Client: My target is a YbaB/EbfC family nucleoid-associated protein from a Paracoccaceae bacterium, possibly just one domain of it: MIPDKFNPMKIAELAKAGKELKNELLLANKEIEEMVIMAESPCQTVKVLCNGNGMIYEVIFNQDRLNSDTDIDLSEATTEAIKKVQSEAVVISAERRRKVTEKVGLPSDFNFNI

The starting antibody Fv, numbered sequentially along each chain, is: VH: EVQLVESGPSLVKPSQTLSLTCSVTGDSITVYEWNWIRKFPGNKLEFMGYINPAGETYYKPSLKSRISITRDTSKNQYFLQLNSVTAEDTATYYCARALPFYKDTLDYKHYWGQGTSVTVSS VL: DIQMTQTTSSLSASLGDGITISCRASQDIIKFLNWYQQKPDGTVKLLIYYTSRLRSGVPSRFSGSGSGTDYSLTISNLEQEDIATYFCQQVLSSPYTFGGGTKLEIK

Backbone model:
Amino acid sequence: MIPDKFNPMKIAELAKAGKELKNELLLANKEIEEMVIMAESPCQTVKVLCNGNGMIYEVIFNQDRLNSDTDIDLSEATTEAIKKVQSEAVVISAERRRKVTEKVGLPSDFNFNI
Amino acid sequence: EVQLVESGPSLVKPSQTLSLTCSVTGDSITVYEWNWIRKFPGNKLEFMGYINPAGETYYKPSLKSRISITRDTSKNQYFLQLNSVTAEDTATYYCARALPFYKDTLDYKHYWGQGTSVTVSS
Amino acid sequence: DIQMTQTTSSLSASLGDGITISCRASQDIIKFLNWYQQKPDGTVKLLIYYTSRLRSGVPSRFSGSGSGTDYSLTISNLEQEDIATYFCQQVLSSPYTFGGGTKLEIK
Repeated sequence: MIPDKFNPMKIAELAKAGKELKNELLLANKEIEEMVIMAESPCQTVKVLCNGNGMIYEVIFNQDRLNSDTDIDLSEATTEAIKKVQSEAVVISAERRRKVTEKVGLPSDFNFNI
Repeated sequence: EVQLVESGPSLVKPSQTLSLTCSVTGDSITVYEWNWIRKFPGNKLEFMGYINPAGETYYKPSLKSRISITRDTSKNQYFLQLNSVTAEDTATYYCARALPFYKDTLDYKHYWGQGTSVTVSS
Repeated sequence: DIQMTQTTSSLSASLGDGITISCRASQDIIKFLNWYQQKPDGTVKLLIYYTSRLRSGVPSRFSGSGSGTDYSLTISNLEQEDIATYFCQQVLSSPYTFGGGTKLEIK
């Protein structure tokens, strides 16, 4: 009796599943890196753009809002917008990676350590 | 594939509350920003508000006193309530997923529902 | 709120022609402008984001341009499938307001 770990059919199925996982992870990581995620400060004066990894593309000030509200602390508004956009990036990228586990039949709480 | 489907009454009497449901399949509503948008007779579009992954809401100021956006994460649904409706609230209502969009030419995933028509009339 | 104006509510054009749809903002929106296509069946699809970036799968005959307060969508070499209503939307500041729409008909 051949144990499952030495069964040629089982080994071939594991190799195919591993290749599918690798390919789906590469696609997901590319999409995450190429994402543009945006958030604005609560005062709506600052908008920040980042990718799915939280890499900041741009910080943008709404000059008209700045001119109309003299009480804006721009440093605080910028900090709040960055925190918001990076928090959203974590959530969105985690969901994209979770879809990889769903597609290849892994549990939804599978941890991708790389 | 992500799908968004609006549901609710097609006729609501003035002064009542309009309640709509957006049922989402293919994505979790805890991930993206989820919008309510309406199209008036005459084809004008109005952005009404959104709910974000943290459950925080933004409402257009002109609607803020009358609008509520909520969600039920266990059913993967989010909701619109619009209080004290008048004939001016007659519109087609859409739910929509906004953001993220992609920097390069890879697939951009931005989805709207088909819309549900609501008439406010006595 | 930022007001978005599309002064042309409808256009008629012939197959193969080019057209341009204009959109004006009440203040500088720093290219945070999207264009949407609403087909006659009511479905809405994003065509262009950030003024000039084509969504994947959108034909290259669609293009967008502009800066400051003035933006435009250009459709060259019109095809029958381009019959739709086109909306601009500013996405600089909430509420993310829409233009009034421009309905395109093909003769």

How does it sit?

Consultant: All structures and binding outcomes here are computed predictions, not assay measurements. Heavy CDR-H1 lies against a target helix carrying V91, I92, E95 and K99. CDR-H3 makes backbone hydrogen bonds with target E34 and V36, where a helix gives way to a strand. The light chain covers target strand residues M38, L49 and I60 and hydrogen-bonds to E40, Q44 and K47.

Client: The first step is heavy Y58W, in CDR-H2. The tyrosine only grazes target Q44.

Consultant: Predicted binding is reduced. Tryptophan does pack against Q44, so the contacts don't explain the loss. Tyrosine stays.

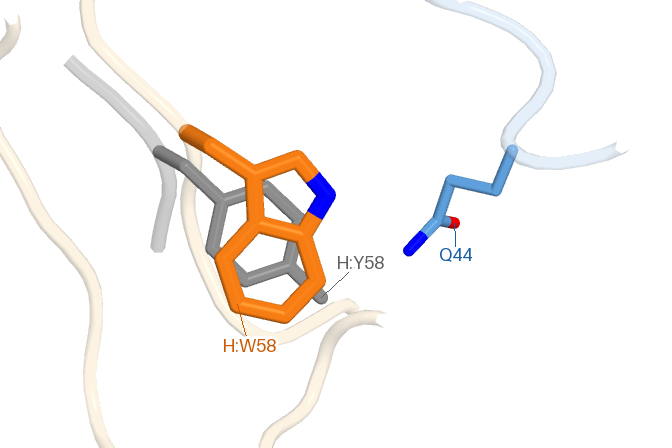
Heavy Y58W beside target Q44, with the old side chain gray, the new one orange and target residues blue. Dashes in these pictures mark polar contacts in a single prediction; the description keeps to bonds found in a majority of the models.

Client: What about heavy V31I? This CDR-H1 valine rests on target V91, I92 and E95.

Consultant: That is a large predicted loss, and the complex has no reliable pose. Valine may already fill the space against the helix, leaving little room for another carbon.

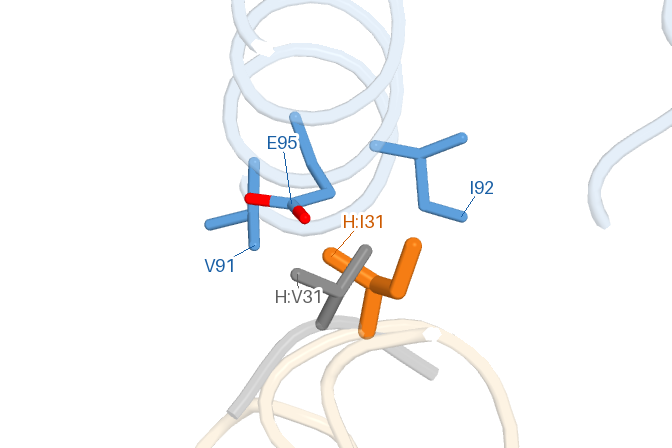
Heavy V31I with target V91, I92 and E95.

Client: And light I30E, in CDR-L1, where isoleucine just brushes target I60?

Consultant: The modelled interface improves, making this the best design so far. Glutamate packs on I60. Heavy Y50 gains a hydrogen bond to target E40, light Q27 to N62, and light S93 to the Q44 backbone, while light S94 loses its backbone bond to Q44. The gain may owe more to this resettling than to the charge itself.

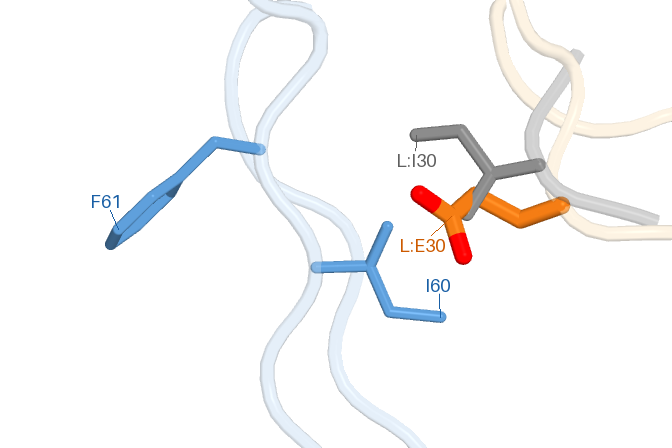
Light I30E near target I60 and F61.

Client: On that design, how does heavy F101W fare? This CDR-H3 phenylalanine pairs backbone to backbone with target V36.

Consultant: It is predicted to bind more tightly and is carried forward with light I30E. The backbone bond survives and tryptophan packs on target M38. Heavy L99 now meets M38 too, and heavy L106 meets E34. The broader ring probably covers the nonpolar methionine better and helps seat the loop.

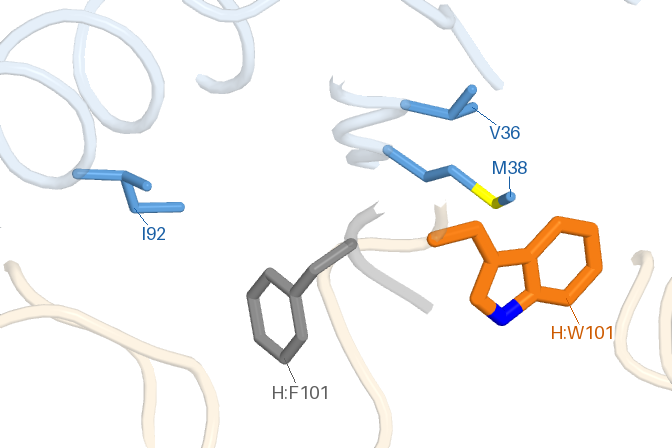
Heavy F101W with target V36, M38 and I92.

Client: What does heavy V31I do on this background? Valine still sits against target V91, I92 and E95.

Consultant: It ranks lower than the best design so far. Isoleucine keeps V91 and E95 but loses I92. The backbone bond from heavy G26 to target K99 goes, as does heavy L99's packing on M38. Both attempts suggest that extra bulk disturbs the fit against the helix.

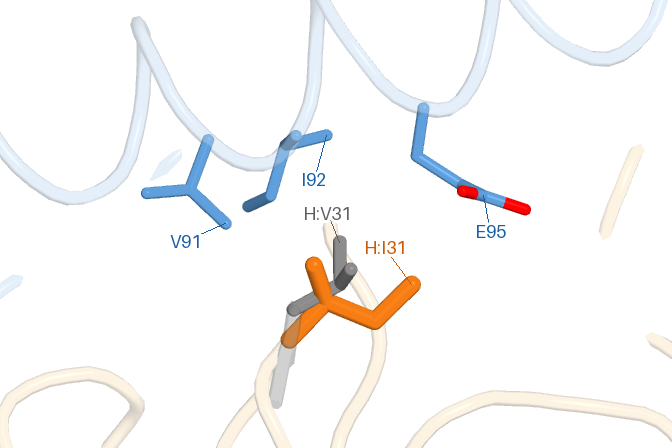
Heavy V31I, on the updated design, with target V91, I92 and E95.

Client: Next is heavy N52S, in CDR-H2. Asparagine has only slight contact with target K84 and E88.

Consultant: Predicted binding is essentially unchanged, so asparagine stays. Serine hydrogen-bonds to E88, but such a bond may merely replace one to water. Either small, neutral polar residue seems to suit.

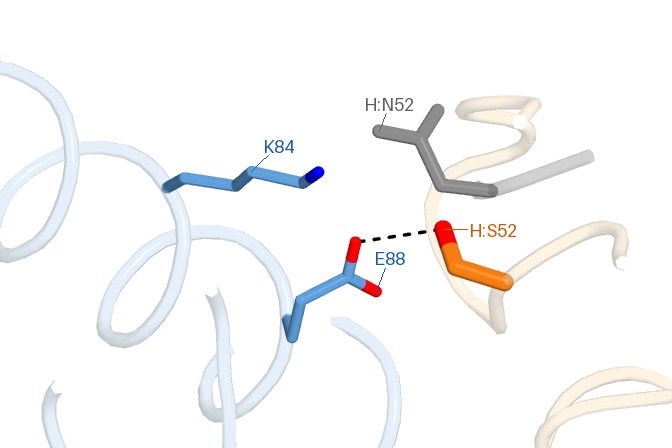
Heavy N52S between target K84 and E88.

Client: Light V91E? The backbone of this CDR-L3 valine hydrogen-bonds to target K47.

Consultant: It ranks about level and isn't adopted. That bond persists, as it needs no particular side chain, but no salt bridge with K47 appears. Light L92 loses its own bond to K47, and heavy L99 comes off target M38, with little apparent cost.

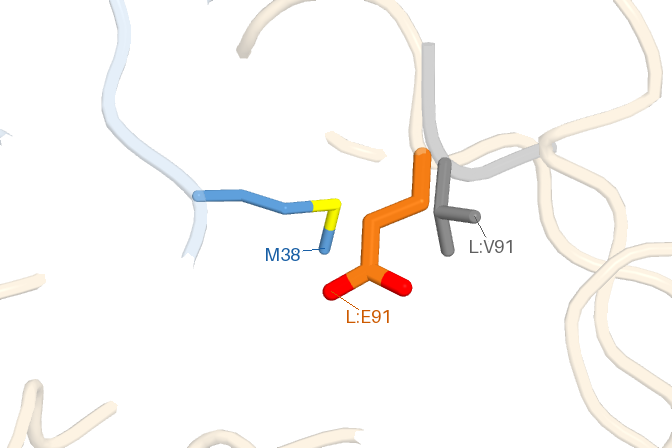
Light V91E near target M38.

Client: In the same loop, light Y96R replaces a tyrosine that hardly reaches target E40 and K47.

Consultant: The modelled interface deteriorates sharply, leaving no dependable pose. Arginine might be repelled by K47. Alternatively, the ring may support the loops, since this position typically lies where the heavy and light chains meet.

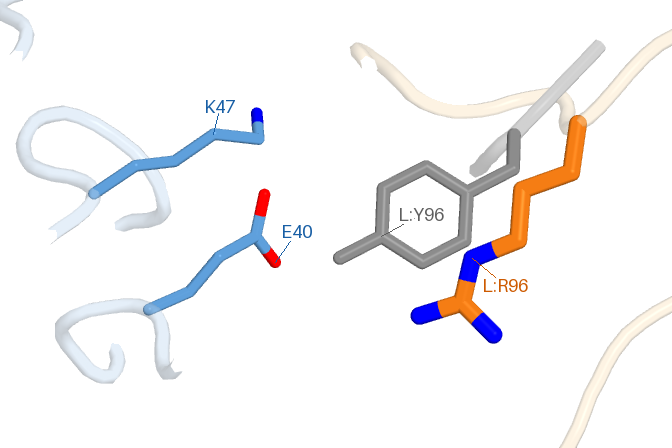
Light Y96R with target E40 and K47.

Client: How about light F32L? That CDR-L1 ring lies across target M38, K47, L49 and I60.

Consultant: There is no clear predicted change, and phenylalanine is retained. Leucine only skims those residues, but heavy P100 now packs on target I92 and light L92 on I60, which may compensate.

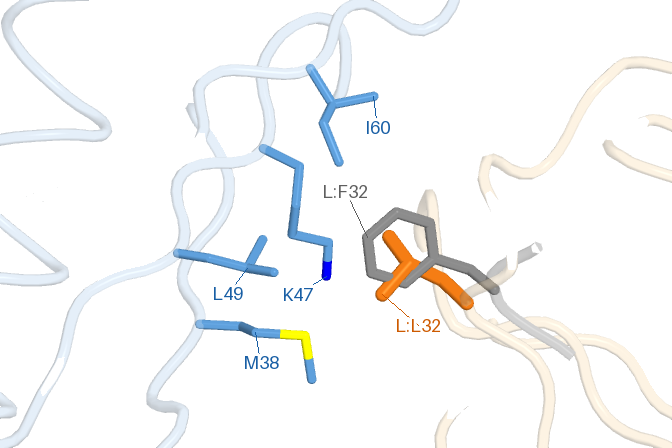
Light F32L over target M38, K47, L49 and I60.

Client: Back at the asparagine that skirts target K84 and E88, what does heavy N52E give?

Consultant: A large predicted loss, with no trustworthy pose. Glutamate could in principle pair with K84, but it brings a longer, negative side chain toward E88, which already has heavy E33 nearby. Repulsion or crowding would fit the tolerance for small, neutral serine.

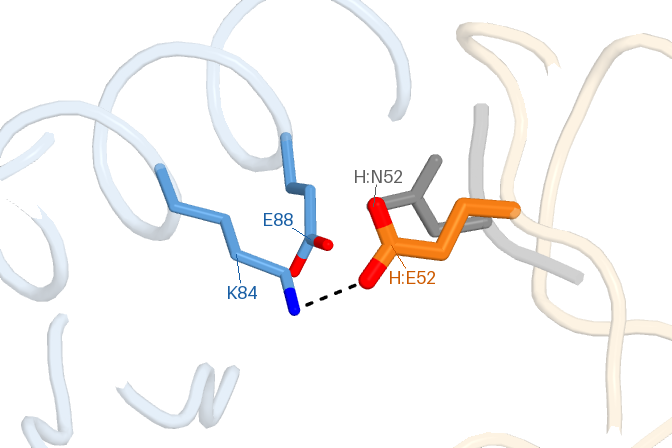
Heavy N52E with target K84 and E88.

Client: Then heavy Y102W, in CDR-H3, where tyrosine packs against target E31 and M35?

Consultant: It is predicted to bind far more weakly, and its placement is uncertain. The larger ring may not fit this helix-to-strand junction, even though tryptophan suits neighbouring heavy position 101.

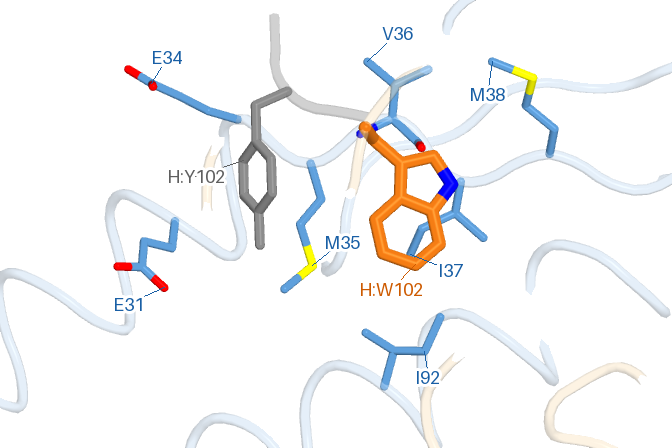
Heavy Y102W laid onto the earlier design's pose, with target residues including E31, E34 and M35.

Client: Light E30I restores the original residue. In the best design so far, the glutamate sits near the like charge of target E58.

Consultant: Predicted binding holds about steady, so glutamate remains. Isoleucine again brushes target I60, and light S94 gains a backbone bond to R65. With heavy W101 present, glutamate seems dispensable, which cautions against crediting its charge for the earlier gain.

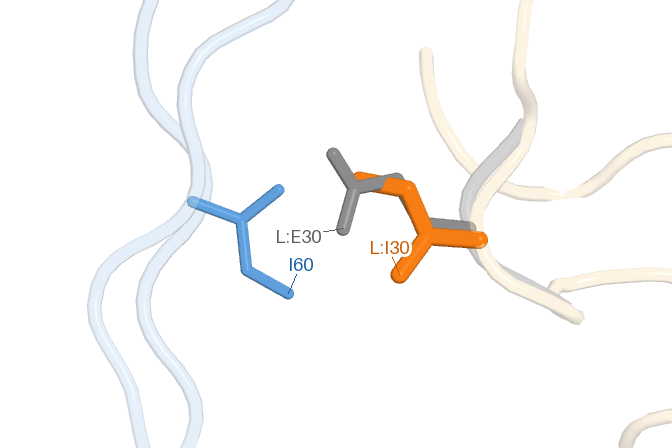
Light E30I beside target I60.

Client: What of light S93T? This CDR-L3 serine hydrogen-bonds to target N62 and the Q44 backbone.

Consultant: The design ranks lower. Threonine keeps N62 but loses Q44, although light S94 picks up bonds to Q44. The added methyl probably shifts the loop into a less favorable fit.

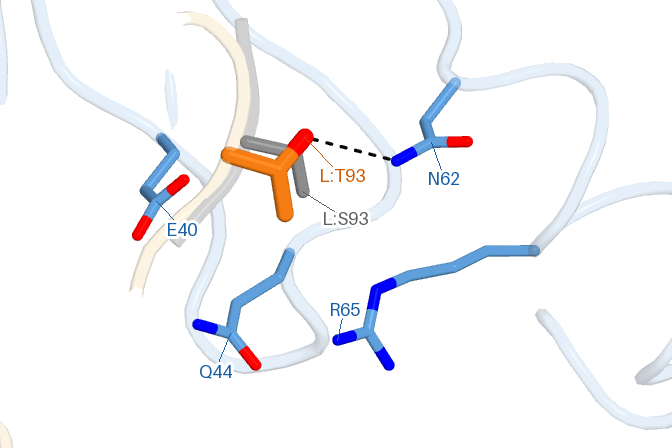
Light S93T among target E40, Q44, N62 and R65.

Client: And light Y96K, at the tyrosine in faint contact with target E40 and K47?

Consultant: Predicted binding is greatly reduced, and no convincing pose emerges. Lysine and arginine both remove the ring and add positive charge, so either change could be responsible. A residue can evidently matter while scarcely touching the target.

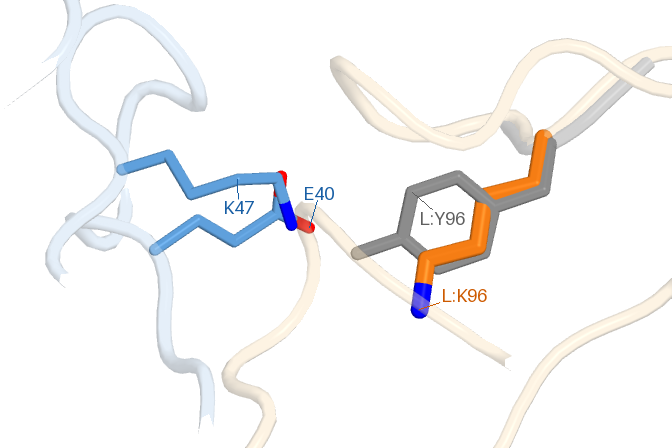
Light Y96K laid onto the earlier design's pose, near target E40 and K47.

Client: Heavy Y32V changes the CDR-H1 tyrosine that leans on target I92. What happens?

Consultant: The modelled interface deteriorates. Valine makes no lasting target contact, and heavy G26 loses its bond to target K99. Heavy N52 gains a hydrogen bond to E88 and heavy D27 leaves the like charge of E95, but neither makes up the loss. The ring's reach probably helps hold the loop against the helix.

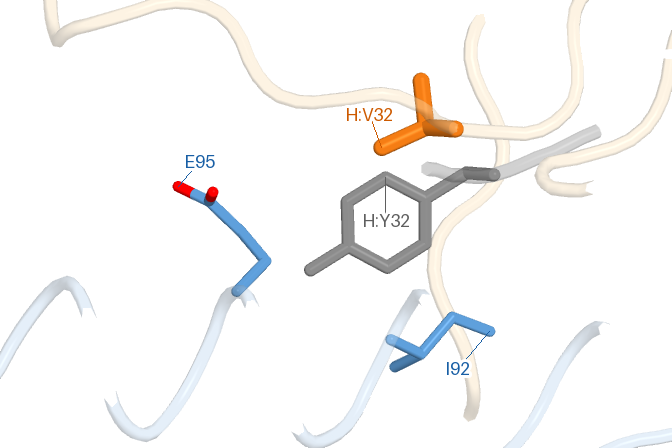
Heavy Y32V with target I92 and E95.

Client: And heavy D27Y, also in CDR-H1? Aspartate forms a salt bridge with target K99 while lying close to E95.

Consultant: It ranks far lower, without a reliable pose. Tyrosine cannot form that salt bridge and is much bulkier, which presumably outweighs any relief from repulsion by E95.

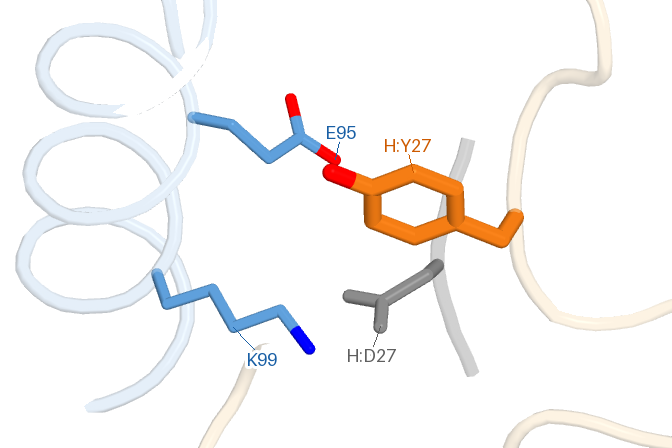
Heavy D27Y with target E95 and K99.

Client: Which design comes out best overall?

Consultant: The one carrying light I30E + heavy F101W. It ranks far above the start, and its predicted interface is confident. Its sequence is: VH: EVQLVESGPSLVKPSQTLSLTCSVTGDSITVYEWNWIRKFPGNKLEFMGYINPAGETYYKPSLKSRISITRDTSKNQYFLQLNSVTAEDTATYYCARALPWYKDTLDYKHYWGQGTSVTVSS VL: DIQMTQTTSSLSASLGDGITISCRASQDIEKFLNWYQQKPDGTVKLLIYYTSRLRSGVPSRFSGSGSGTDYSLTISNLEQEDIATYFCQQVLSSPYTFGGGTKLEIK

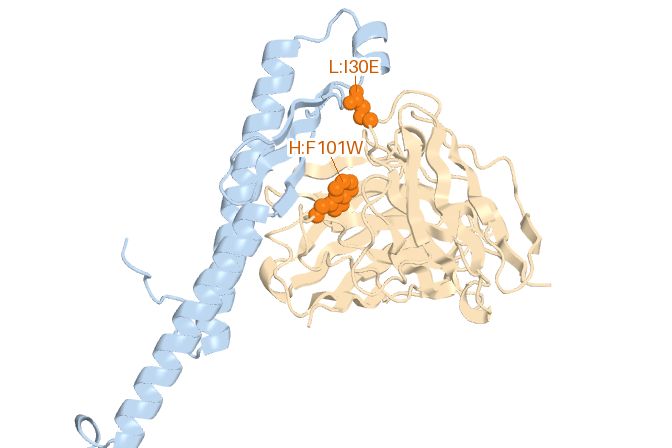
The final complex, with the target pale blue, the binder pale orange and the side chains that differ from the start as orange spheres.

Client: So what does this target want from a binder?

Consultant: The predictions favor a CDR-H3 whose backbone pairs with target E34 and V36, with heavy W101 covering M38 and heavy Y102 on E31 and M35. Along the target helix from V91 to K99, they favor compact heavy V31, aromatic heavy Y32 and acidic heavy D27. Heavy position 52 suits a small, neutral polar side chain near target E88.

On the light chain, they favor small S93 for hydrogen bonds to target Q44 and N62, and tyrosine at 96. Light positions 30, 32 and 91 look more forgiving in the improved design.

They disfavor extra bulk at heavy 31, 58 and 102 or light 93, shortening heavy Y32 to valine, tyrosine at heavy 27, glutamate at heavy 52, and a basic residue at light 96.